# Mutating a nanobody against a HypC/HybG/HupF chaperone

The target is a HypC/HybG/HupF family hydrogenase formation chaperone from Bacillota.

Target sequence: MCLGVPGKILQIMEHGVARVDVDGNQTDISIKLTPEVELGQFVLIHAGFAMEIIDQEVAEETMYLLKELLQYEE

Starting nanobody, numbered sequentially along the chain: QVQLVESGGGLVQPGGSLRLSCAASGRDYNPENVLKKAWFRQAPGQGLEAVATINPITGSIYYADSVKGRFTISRDNSKNTLYLQMNSLRAEDTAVYYCAALIELDTAEEYWGQGTLVTVSS

Predicted starting complex, target first:
């Protein structure tokens, strides 16, 4: 099971690319293999790819856990 | 290394059915490393269109609106094979169909087959 980073879709772009917000930072990812994503949805991101559409509550919980992991390893 | 090979394409009349297969193989192929699998198609003079995707970890499936209720994506892990069952075929389904997978070995990379032609014509 791979752990993904949650992000919010800010913009759907050409060639299967979307701009996402990850904890206040914008980055571009591939949505080719998750073509059903829509503007404003949350996704789990792994290796620069959208893996799954998730609910906002799941995104918030996942971000909280990731921040705990990063803080623990620092 | 990983190879994807599609088969099952051909000529079929409108209303007919076909089942496409995509066999995955190679020294480095391990189904546990597959993050996503998909079928895409490209009709003459058109861009590439996602037809169906599957997340093998969660079981989530997507279908394009144009094929919902007519096409079914499935897999047989014992044979490392992805399927696309196409029913109630229409002329607009005529295209080259490609199998794709996102596989993470050292890095995540897209793998694509060479395609199989489906022609729907009376």
């Amino acid at each position: 099971m791979c752990l993904g980073v949650p992000g919010k879709i800010l913009q759907i772009m050409e060639h299967g690319v979307a701009r996402v917000d990850v904890d206040g930072n914008q980055t571009d990812i591939s949505i080719k293999l998750t073509p059903e994503v829509e503007l404003g949805q949350f996704v789990l991101i792994h290796a620069g790819f959208a893996m799954e559409i998730i609910d906002q509550e799941v995104a918030e919980e996942t971000m909280y856990l990731l921040k705990e992991l990063l803080q623990y390893e620092e | 290394q990983v190879q994807l090979v599609e088969s099952g394409g051909g000529l079929v009349q409108p209303g007919g059915s076909l089942r496409l297969s995509c066999a995955a193989s190679g020294r480095d192929y391990n189904p546990e490393n597959v993050l996503k699998k998909a079928w895409f198609r490209q009709a003459p003079g058109q861009g590439l269109e996602a037809v169906a995707t599957i997340n093998p970890i969660t079981g989530s499936i997507y279908y394009a609106d144009s094929v919902k209720g007519r096409f079914t994506i499935s897999r047989d892990n014992s044979k490392n094979t992805l399927y696309l069952q196409m029913n109630s075929l229409r002329a607009e389904d005529t295209a080259v169909y490609y199998c794709a997978a996102l596989i993470e070995l050292d890095t995540a990379e897209e793998y694509w087959g060479q395609g199989t032609l489906v022609t729907v014509s009376s």

Every structure and outcome here is a computed prediction, with no laboratory measurement behind it.

## 1. Mutant N55D

Problem: If N55D is made in the binder's CDR2, would you predict a stronger or weaker binder?

Solution: Much weaker, by prediction. Binder Asn55 hydrogen-bonds to target Glu52 and the backbone of target Met51, both in a strand. Aspartate cannot donate such bonds and brings a negative charge near the glutamate, which may explain why the mutant has no reliable pose. The starting design stays.

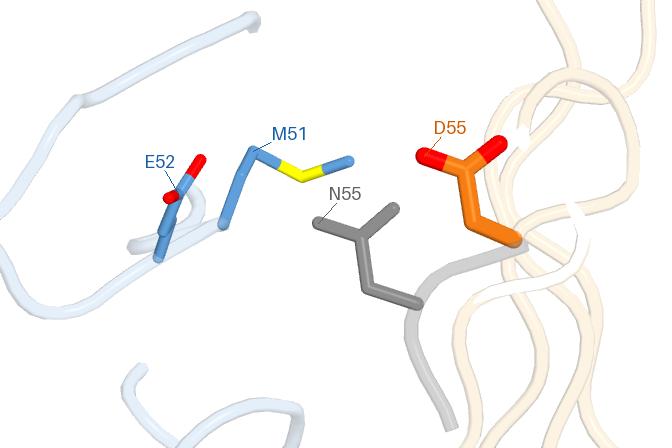
N55D beside target Met51 and Glu52, with the old side chain gray, the new one orange and the target's residues blue. Only one of the repeated predictions is pictured each time, with dashes for its possible hydrogen bonds; the text goes by what most predictions agree on, which may be fewer bonds.

## 2. Mutant K36I, E104Q

Problem: Say whether K36I in CDR1, with E104Q in CDR3, hurts or helps predicted binding.

Solution: It hurts predicted binding badly. Binder Lys36 lies against target Leu33 and Met51 and hydrogen-bonds to their backbones and to target Thr34, while binder Glu104 hydrogen-bonds to target His46. The mutant cannot be placed with confidence. Isoleucine lacks lysine's bond-donating tip, a plausible cause, but the two mutations are not separated. Neither is kept.

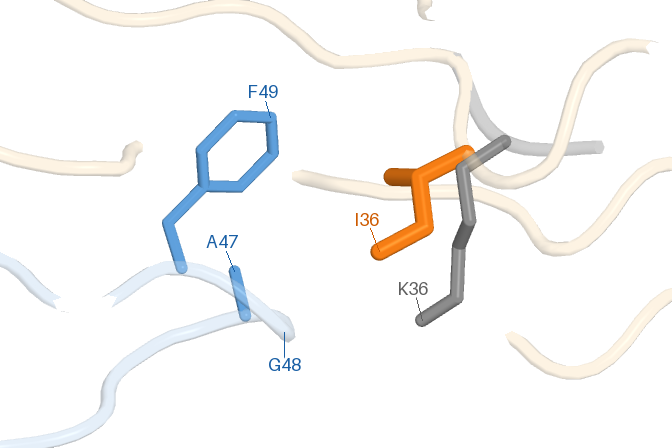
K36I near target Ala47, Gly48 and Phe49, with the old binder laid onto the new pose.

## 3. Mutant E104D

Problem: Does E104D in CDR3 do anything to predicted binding at all?

Solution: Yes, it greatly weakens modelled binding. Binder Glu104 rests against target His46 and hydrogen-bonds to it. Aspartate holds the same charge closer to the backbone, where it may be harder to accommodate, but with no dependable pose the cause stays open. The starting design stands.

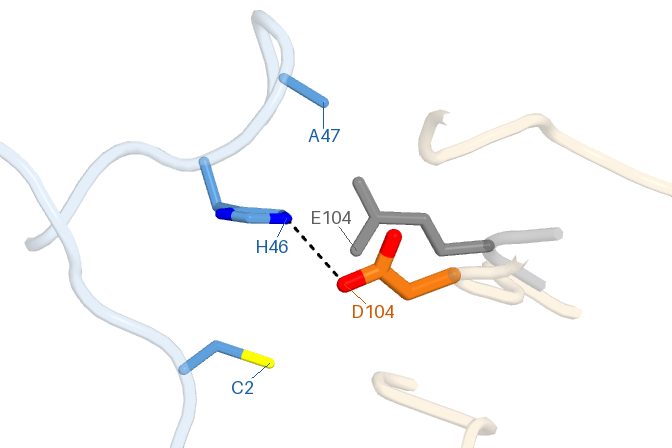
E104D with target Cys2, His46 and Ala47.

## 4. Mutant Y62R

Problem: Should I expect Y62R in CDR2 to leave binding intact, or change it?

Solution: Expect a large change for the worse. Binder Tyr62 lies against Pro35 and Glu36 in a target loop. Arginine could in principle pair with that glutamate, yet no convincing complex emerges. A flexible, charged chain probably replaces the ring's flat surface poorly. Tyr62 stays.

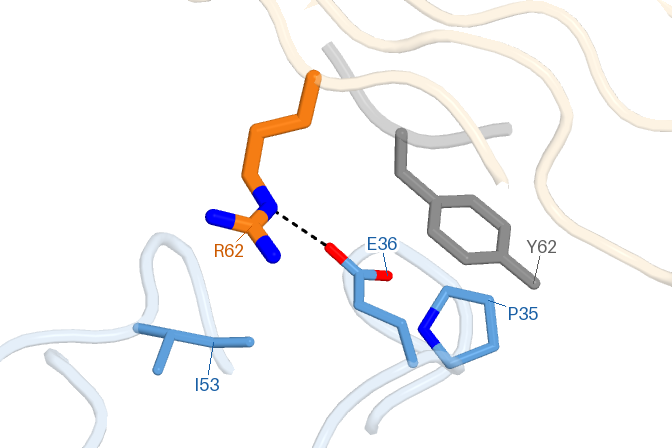
Y62R with target Pro35, Glu36 and Ile53.

## 5. Mutant Y62V

Problem: If Y62V is made instead, would you call the result a stronger or weaker predicted binder?

Solution: Far weaker, as computed. Valine is hydrophobic but probably too short to reach target Pro35 and Glu36 as binder Tyr62 does, and the mutant's placement is uncertain. Together, the two replacements suggest that this site favors a broad aromatic side chain. The mutation is dropped.

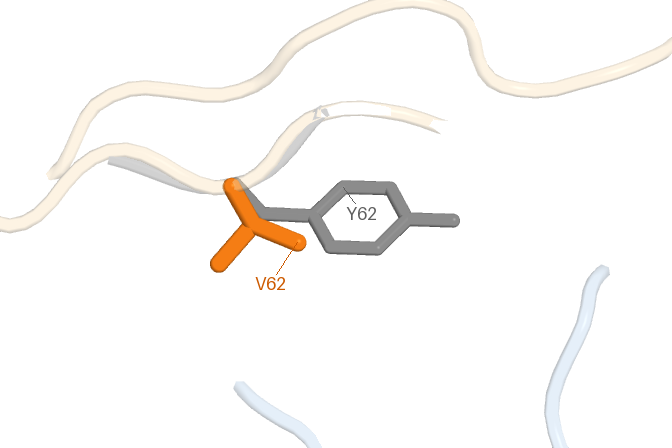
Y62V, with the old binder laid onto the new pose and no target residue close enough to draw.

## 6. Mutant P56A

Problem: Say whether P56A in CDR2 hurts or helps predicted binding.

Solution: It helps predicted binding. Neither proline nor alanine at binder position 56 touches the target steadily, so contacts do not explain the gain. Removing proline's backbone constraint may let CDR2 settle more comfortably. P56A is carried forward in the best design so far.

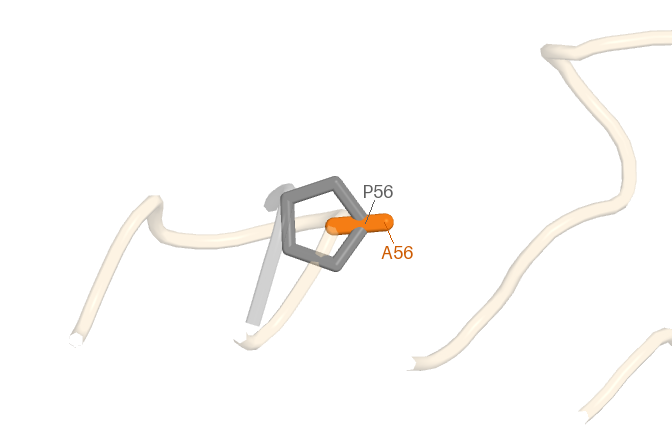
P56A, with no target residue close enough to draw.

## 7. Mutant S60N, E104L

Problem: Do S60N in CDR2 and E104L in CDR3 do anything to predicted binding?

Solution: Yes, they greatly strengthen modelled binding. In the best design so far, binder Ser60 only grazes target Glu52, whereas the longer Asn60 lies against it and forms a hydrogen bond. Binder Leu104 gives up glutamate's bond to target His46 and has no steady contact, so that bond appears dispensable.

Elsewhere, binder Phe40 gains contact with target Pro35, while binder Thr53 and Tyr62 lose it. Binder Asn55 loses its bond to the target Met51 backbone but now leans on Met51 and Glu52. Neither mutation can be credited alone, and both join P56A in the best design so far.

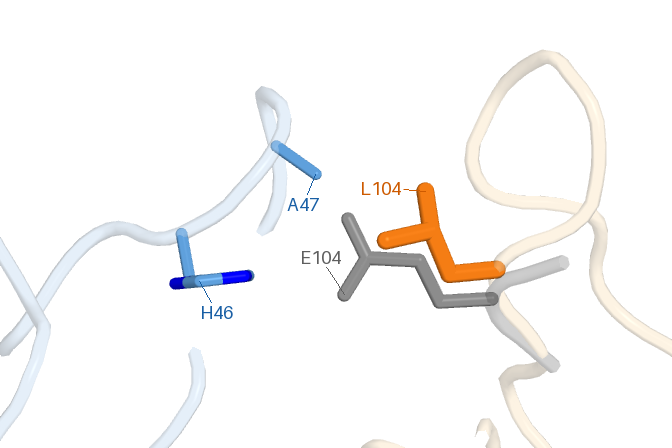
E104L with target His46 and Ala47.

## 8. Mutant T58H

Problem: Should I expect T58H in CDR2 to leave binding intact, or change it?

Solution: Expect it to become much worse. Binder Thr58 hydrogen-bonds to target Glu52, alongside binder Asn55 and Asn60. Histidine's ring may be too bulky for this cluster of small polar groups, and the mutant finds no trustworthy pose. Thr58 is retained.

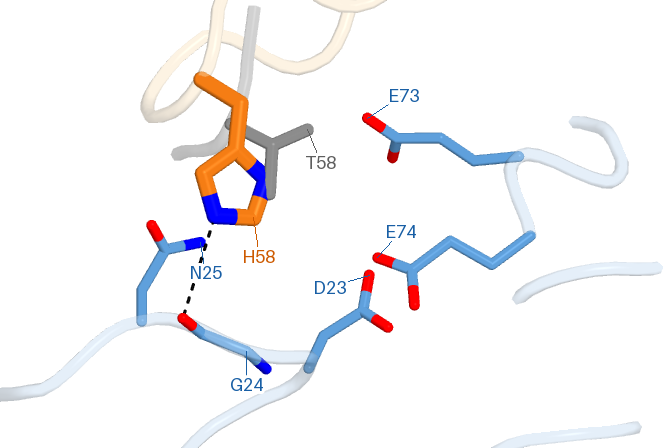
T58H with target Asp23, Gly24, Asn25, Glu73 and Glu74, the old binder laid onto the new pose.

## 9. Mutant A108V

Problem: If A108V is made in CDR3, would you predict a stronger or weaker binder?

Solution: The prediction is much weaker. Binder Ala108 sets its methyl group against Phe49 on a target strand. With valine the complex is no longer well defined, suggesting too little room for a branched side chain, even a hydrophobic one. Ala108 stays.

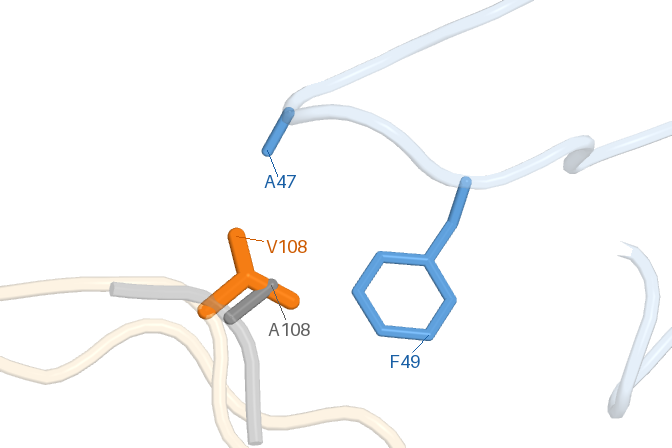
A108V with target Ala47 and Phe49.

## 10. Mutant N60S, E110L

Problem: Say whether N60S in CDR2, with E110L in CDR3, hurts or helps predicted binding.

Solution: It severely hurts computed binding. Binder Asn60 hydrogen-bonds to target Glu52, and binder Glu110 forms a salt bridge with target Lys32. Serine has less reach and leucine has no charge, so either could account for the lack of a reliable pose. Both are discarded.

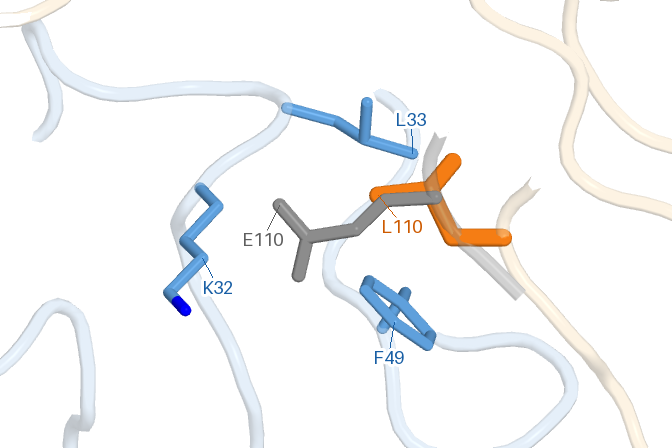
E110L with target Lys32, Leu33 and Phe49.

## 11. Mutant N60R, A108F

Problem: Do N60R in CDR2 and A108F in CDR3 affect predicted binding at all?

Solution: Yes, predicted binding falls sharply. Binder Asn60 meets target Glu52, and binder Ala108 meets target Phe49. Arginine and phenylalanine look like chemical matches for those partners, yet no credible arrangement results. Crowding at either site is a possible reason. Neither is kept.

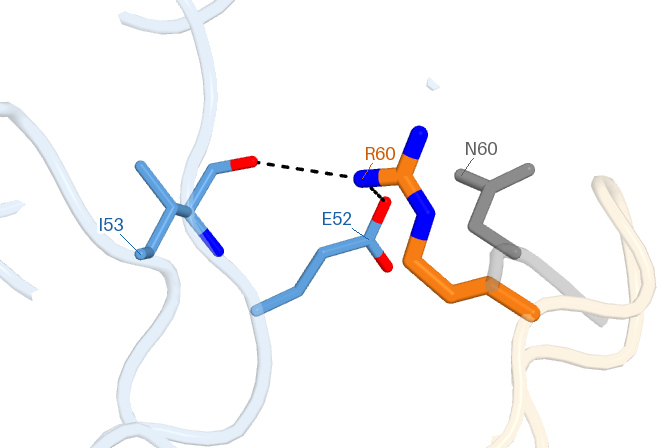
N60R with target Glu52 and Ile53.

## 12. Mutant L35N

Problem: Should I expect L35N in CDR1 to leave binding intact, or change it?

Solution: Expect a change, much for the worse. In the best design so far, binder Leu35 rests on target His46. Asn35 instead touches target Glu52, with the binder in a different pose. Leucine's nonpolar surface may help hold the earlier orientation, and it stays.

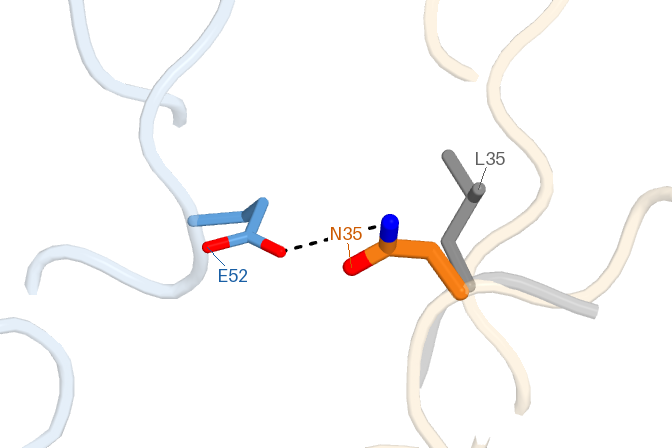
L35N with target Glu52, the old binder laid onto the new pose.

## 13. Mutant N60S, L102G

Problem: If N60S in CDR2 is combined with L102G in CDR3, would you predict a stronger or weaker binder?

Solution: Far weaker, as modelled. Binder Leu102 covers the hydrophobic target residues Leu33 and Phe49. Glycine removes that side chain, while serine shortens binder Asn60's reach toward target Glu52. The pose becomes uncertain, and either loss may be responsible. The pair is dropped.

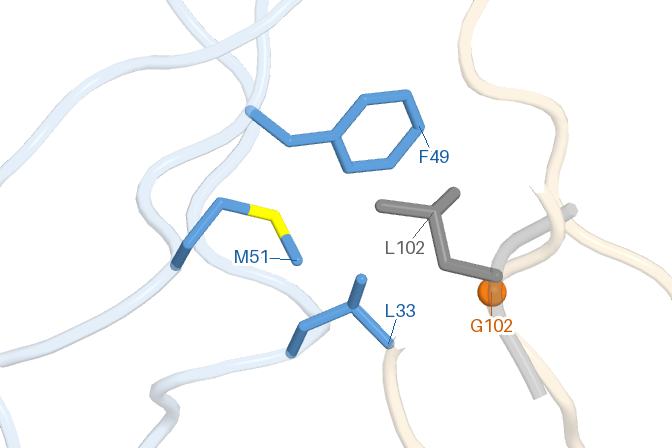
L102G with target Leu33, Phe49 and Met51.

## 14. Mutant N55Y

Problem: Say whether N55Y in CDR2 hurts or helps predicted binding.

Solution: It hurts predicted binding greatly. Binder Asn55 nestles against target Met51 and Glu52 and hydrogen-bonds to the latter. Tyrosine is much larger and yields no dependable complex. Taken with N55D, this suggests a preference for a compact, neutral hydrogen-bond donor. Asn55 remains.

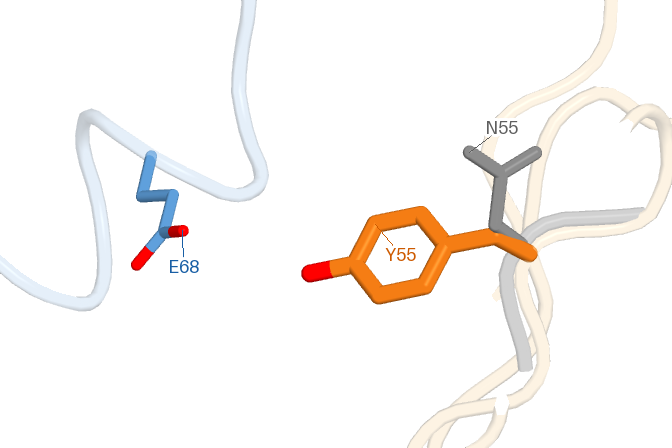
N55Y with target Glu68, the old binder laid onto the new pose.

## 15. Mutant A100V, L102F

Problem: Do A100V and L102F, both in CDR3, do anything to predicted binding?

Solution: Yes, computed binding is much weaker. Binder Ala100 just brushes target Leu33, while binder Leu102 sits against target Leu33 and Phe49. Enlarging both may overfill this patch, but the mutant cannot be placed reliably and neither mutation is isolated. Both are discarded.

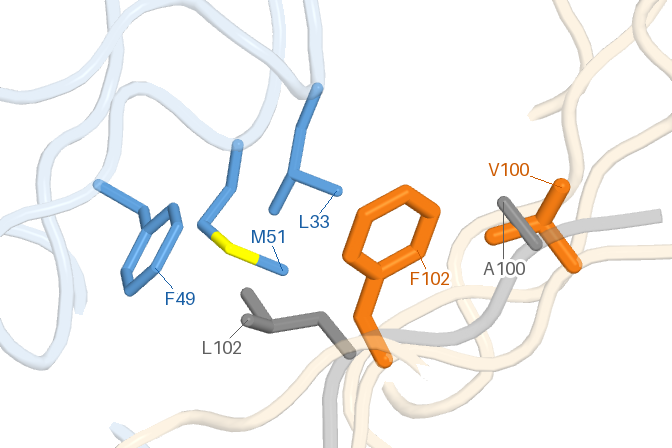
L102F and A100V with target Leu33, Phe49 and Met51.

## 16. Mutant A100L

Problem: Should I expect A100L in CDR3 to leave binding intact, or change it?

Solution: Expect a steep decline. The light touch of binder Ala100 on target Leu33 might suggest a gap to fill, but leucine leaves no convincing pose. As with the valine-containing mutant, extra bulk may crowd the interface or the binder's own neighboring side chains. Ala100 stays.

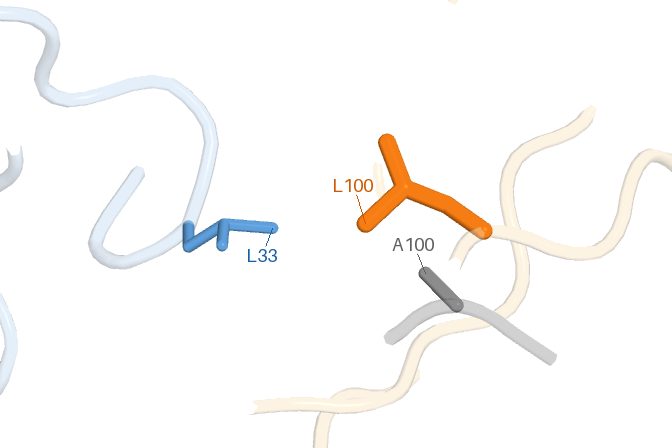
A100L with target Leu33.

## 17. Mutant D106S, E110L

Problem: If D106S and E110L are made in CDR3, would you predict a stronger or weaker binder?

Solution: Much weaker, by prediction. Binder Asp106 has no lasting target contact, whereas binder Glu110 pairs with target Lys32. Both mutants containing E110L lack a reliable pose, which points toward the lost salt bridge, although each carries another mutation. This pair is not kept.

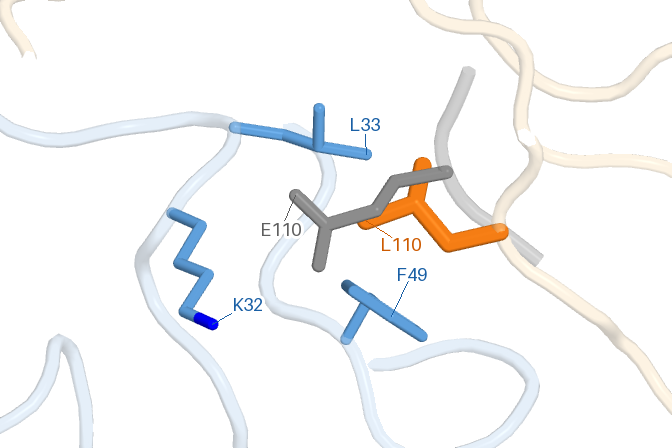
E110L beside target Lys32, Leu33 and Phe49.

## 18. Mutant L35E, L102Y

Problem: Say whether L35E in CDR1, with L102Y in CDR3, hurts or helps predicted binding.

Solution: It hurts modelled binding badly. Binder Leu35 contacts target His46, and binder Leu102 contacts target Leu33 and Phe49. Glutamate adds charge and tyrosine adds bulk and a hydroxyl, either of which could disturb the fit. No well-defined complex emerges, and both leucines stay.

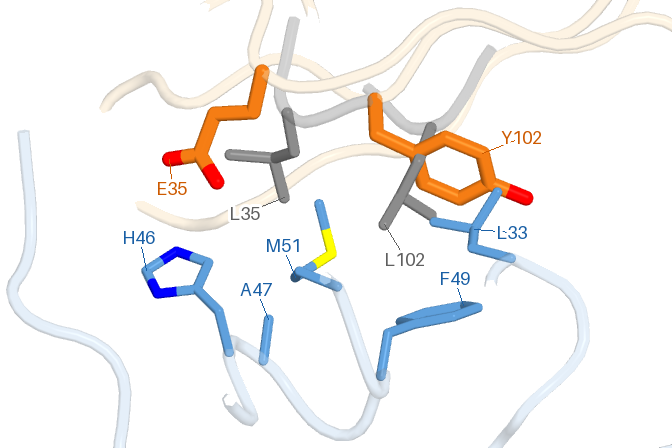
L102Y and L35E with target Leu33, His46, Ala47, Phe49 and Met51.

## 19. Mutant N55S, N60S

Problem: Do N55S and N60S, both in CDR2, do anything to predicted binding at all?

Solution: Yes, they greatly weaken predicted binding. Both binder asparagines touch target Glu52 and hydrogen-bond to it. Serines can also donate hydrogen bonds but may be too short here, and the binder's placement becomes doubtful. The share of each mutation is unknown, and neither is kept.

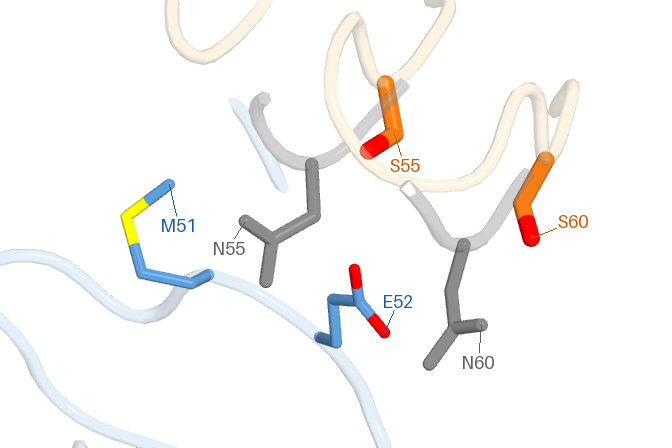
N55S and N60S with target Met51 and Glu52.

## What this target wants from a binder

The best design overall carries P56A, S60N and E104L. It is predicted to bind far better than the start, with moderate confidence in its modelled interface.

Final sequence: QVQLVESGGGLVQPGGSLRLSCAASGRDYNPENVLKKAWFRQAPGQGLEAVATINAITGNIYYADSVKGRFTISRDNSKNTLYLQMNSLRAEDTAVYYCAALILLDTAEEYWGQGTLVTVSS

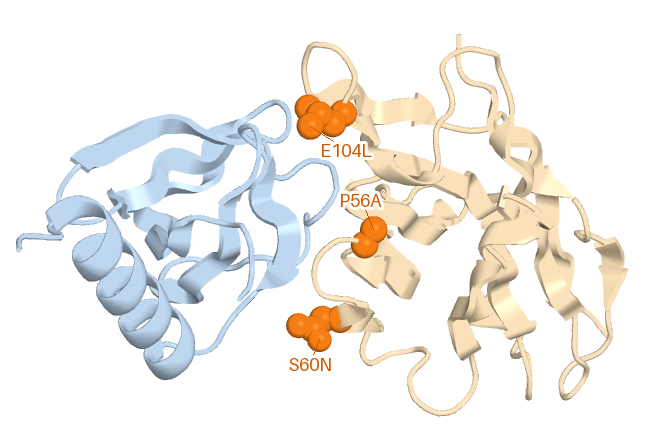
The whole final complex, with the target pale blue, the binder pale orange and the side chains changed by P56A, S60N and E104L as orange spheres.

The predictions favor compact, neutral hydrogen-bond donors around target Glu52, supplied by binder Asn55, Thr58 and Asn60. Over target Leu33 and Phe49, they favor closely sized nonpolar groups: binder Leu102, with small alanines at 100 and 108. Binder framework residues Phe40 and Trp112 also cover target Leu33, and binder Phe40 and Ala50 meet target Pro35. Binder Leu35 and Ile57 give target His46 nonpolar neighbors, and the aromatic binder Tyr62 is preferred beside target Glu36.

Two charged binder residues look worth keeping, though neither is mutated alone: Lys36, which bonds to target Thr34 and the backbone of target Leu33 and Met51, and Glu110, which pairs with target Lys32. Binder Ala56 and Leu104 belong to the favored design without steady target contacts, and only Ala56 shows a benefit on its own.

The predictions argue against an acidic residue or a bulky ring beside target Glu52, against enlarging binder Ala100 or Ala108, and against making binder Leu35 polar. At this interface, a side chain appears to need a fitting size as much as complementary chemistry.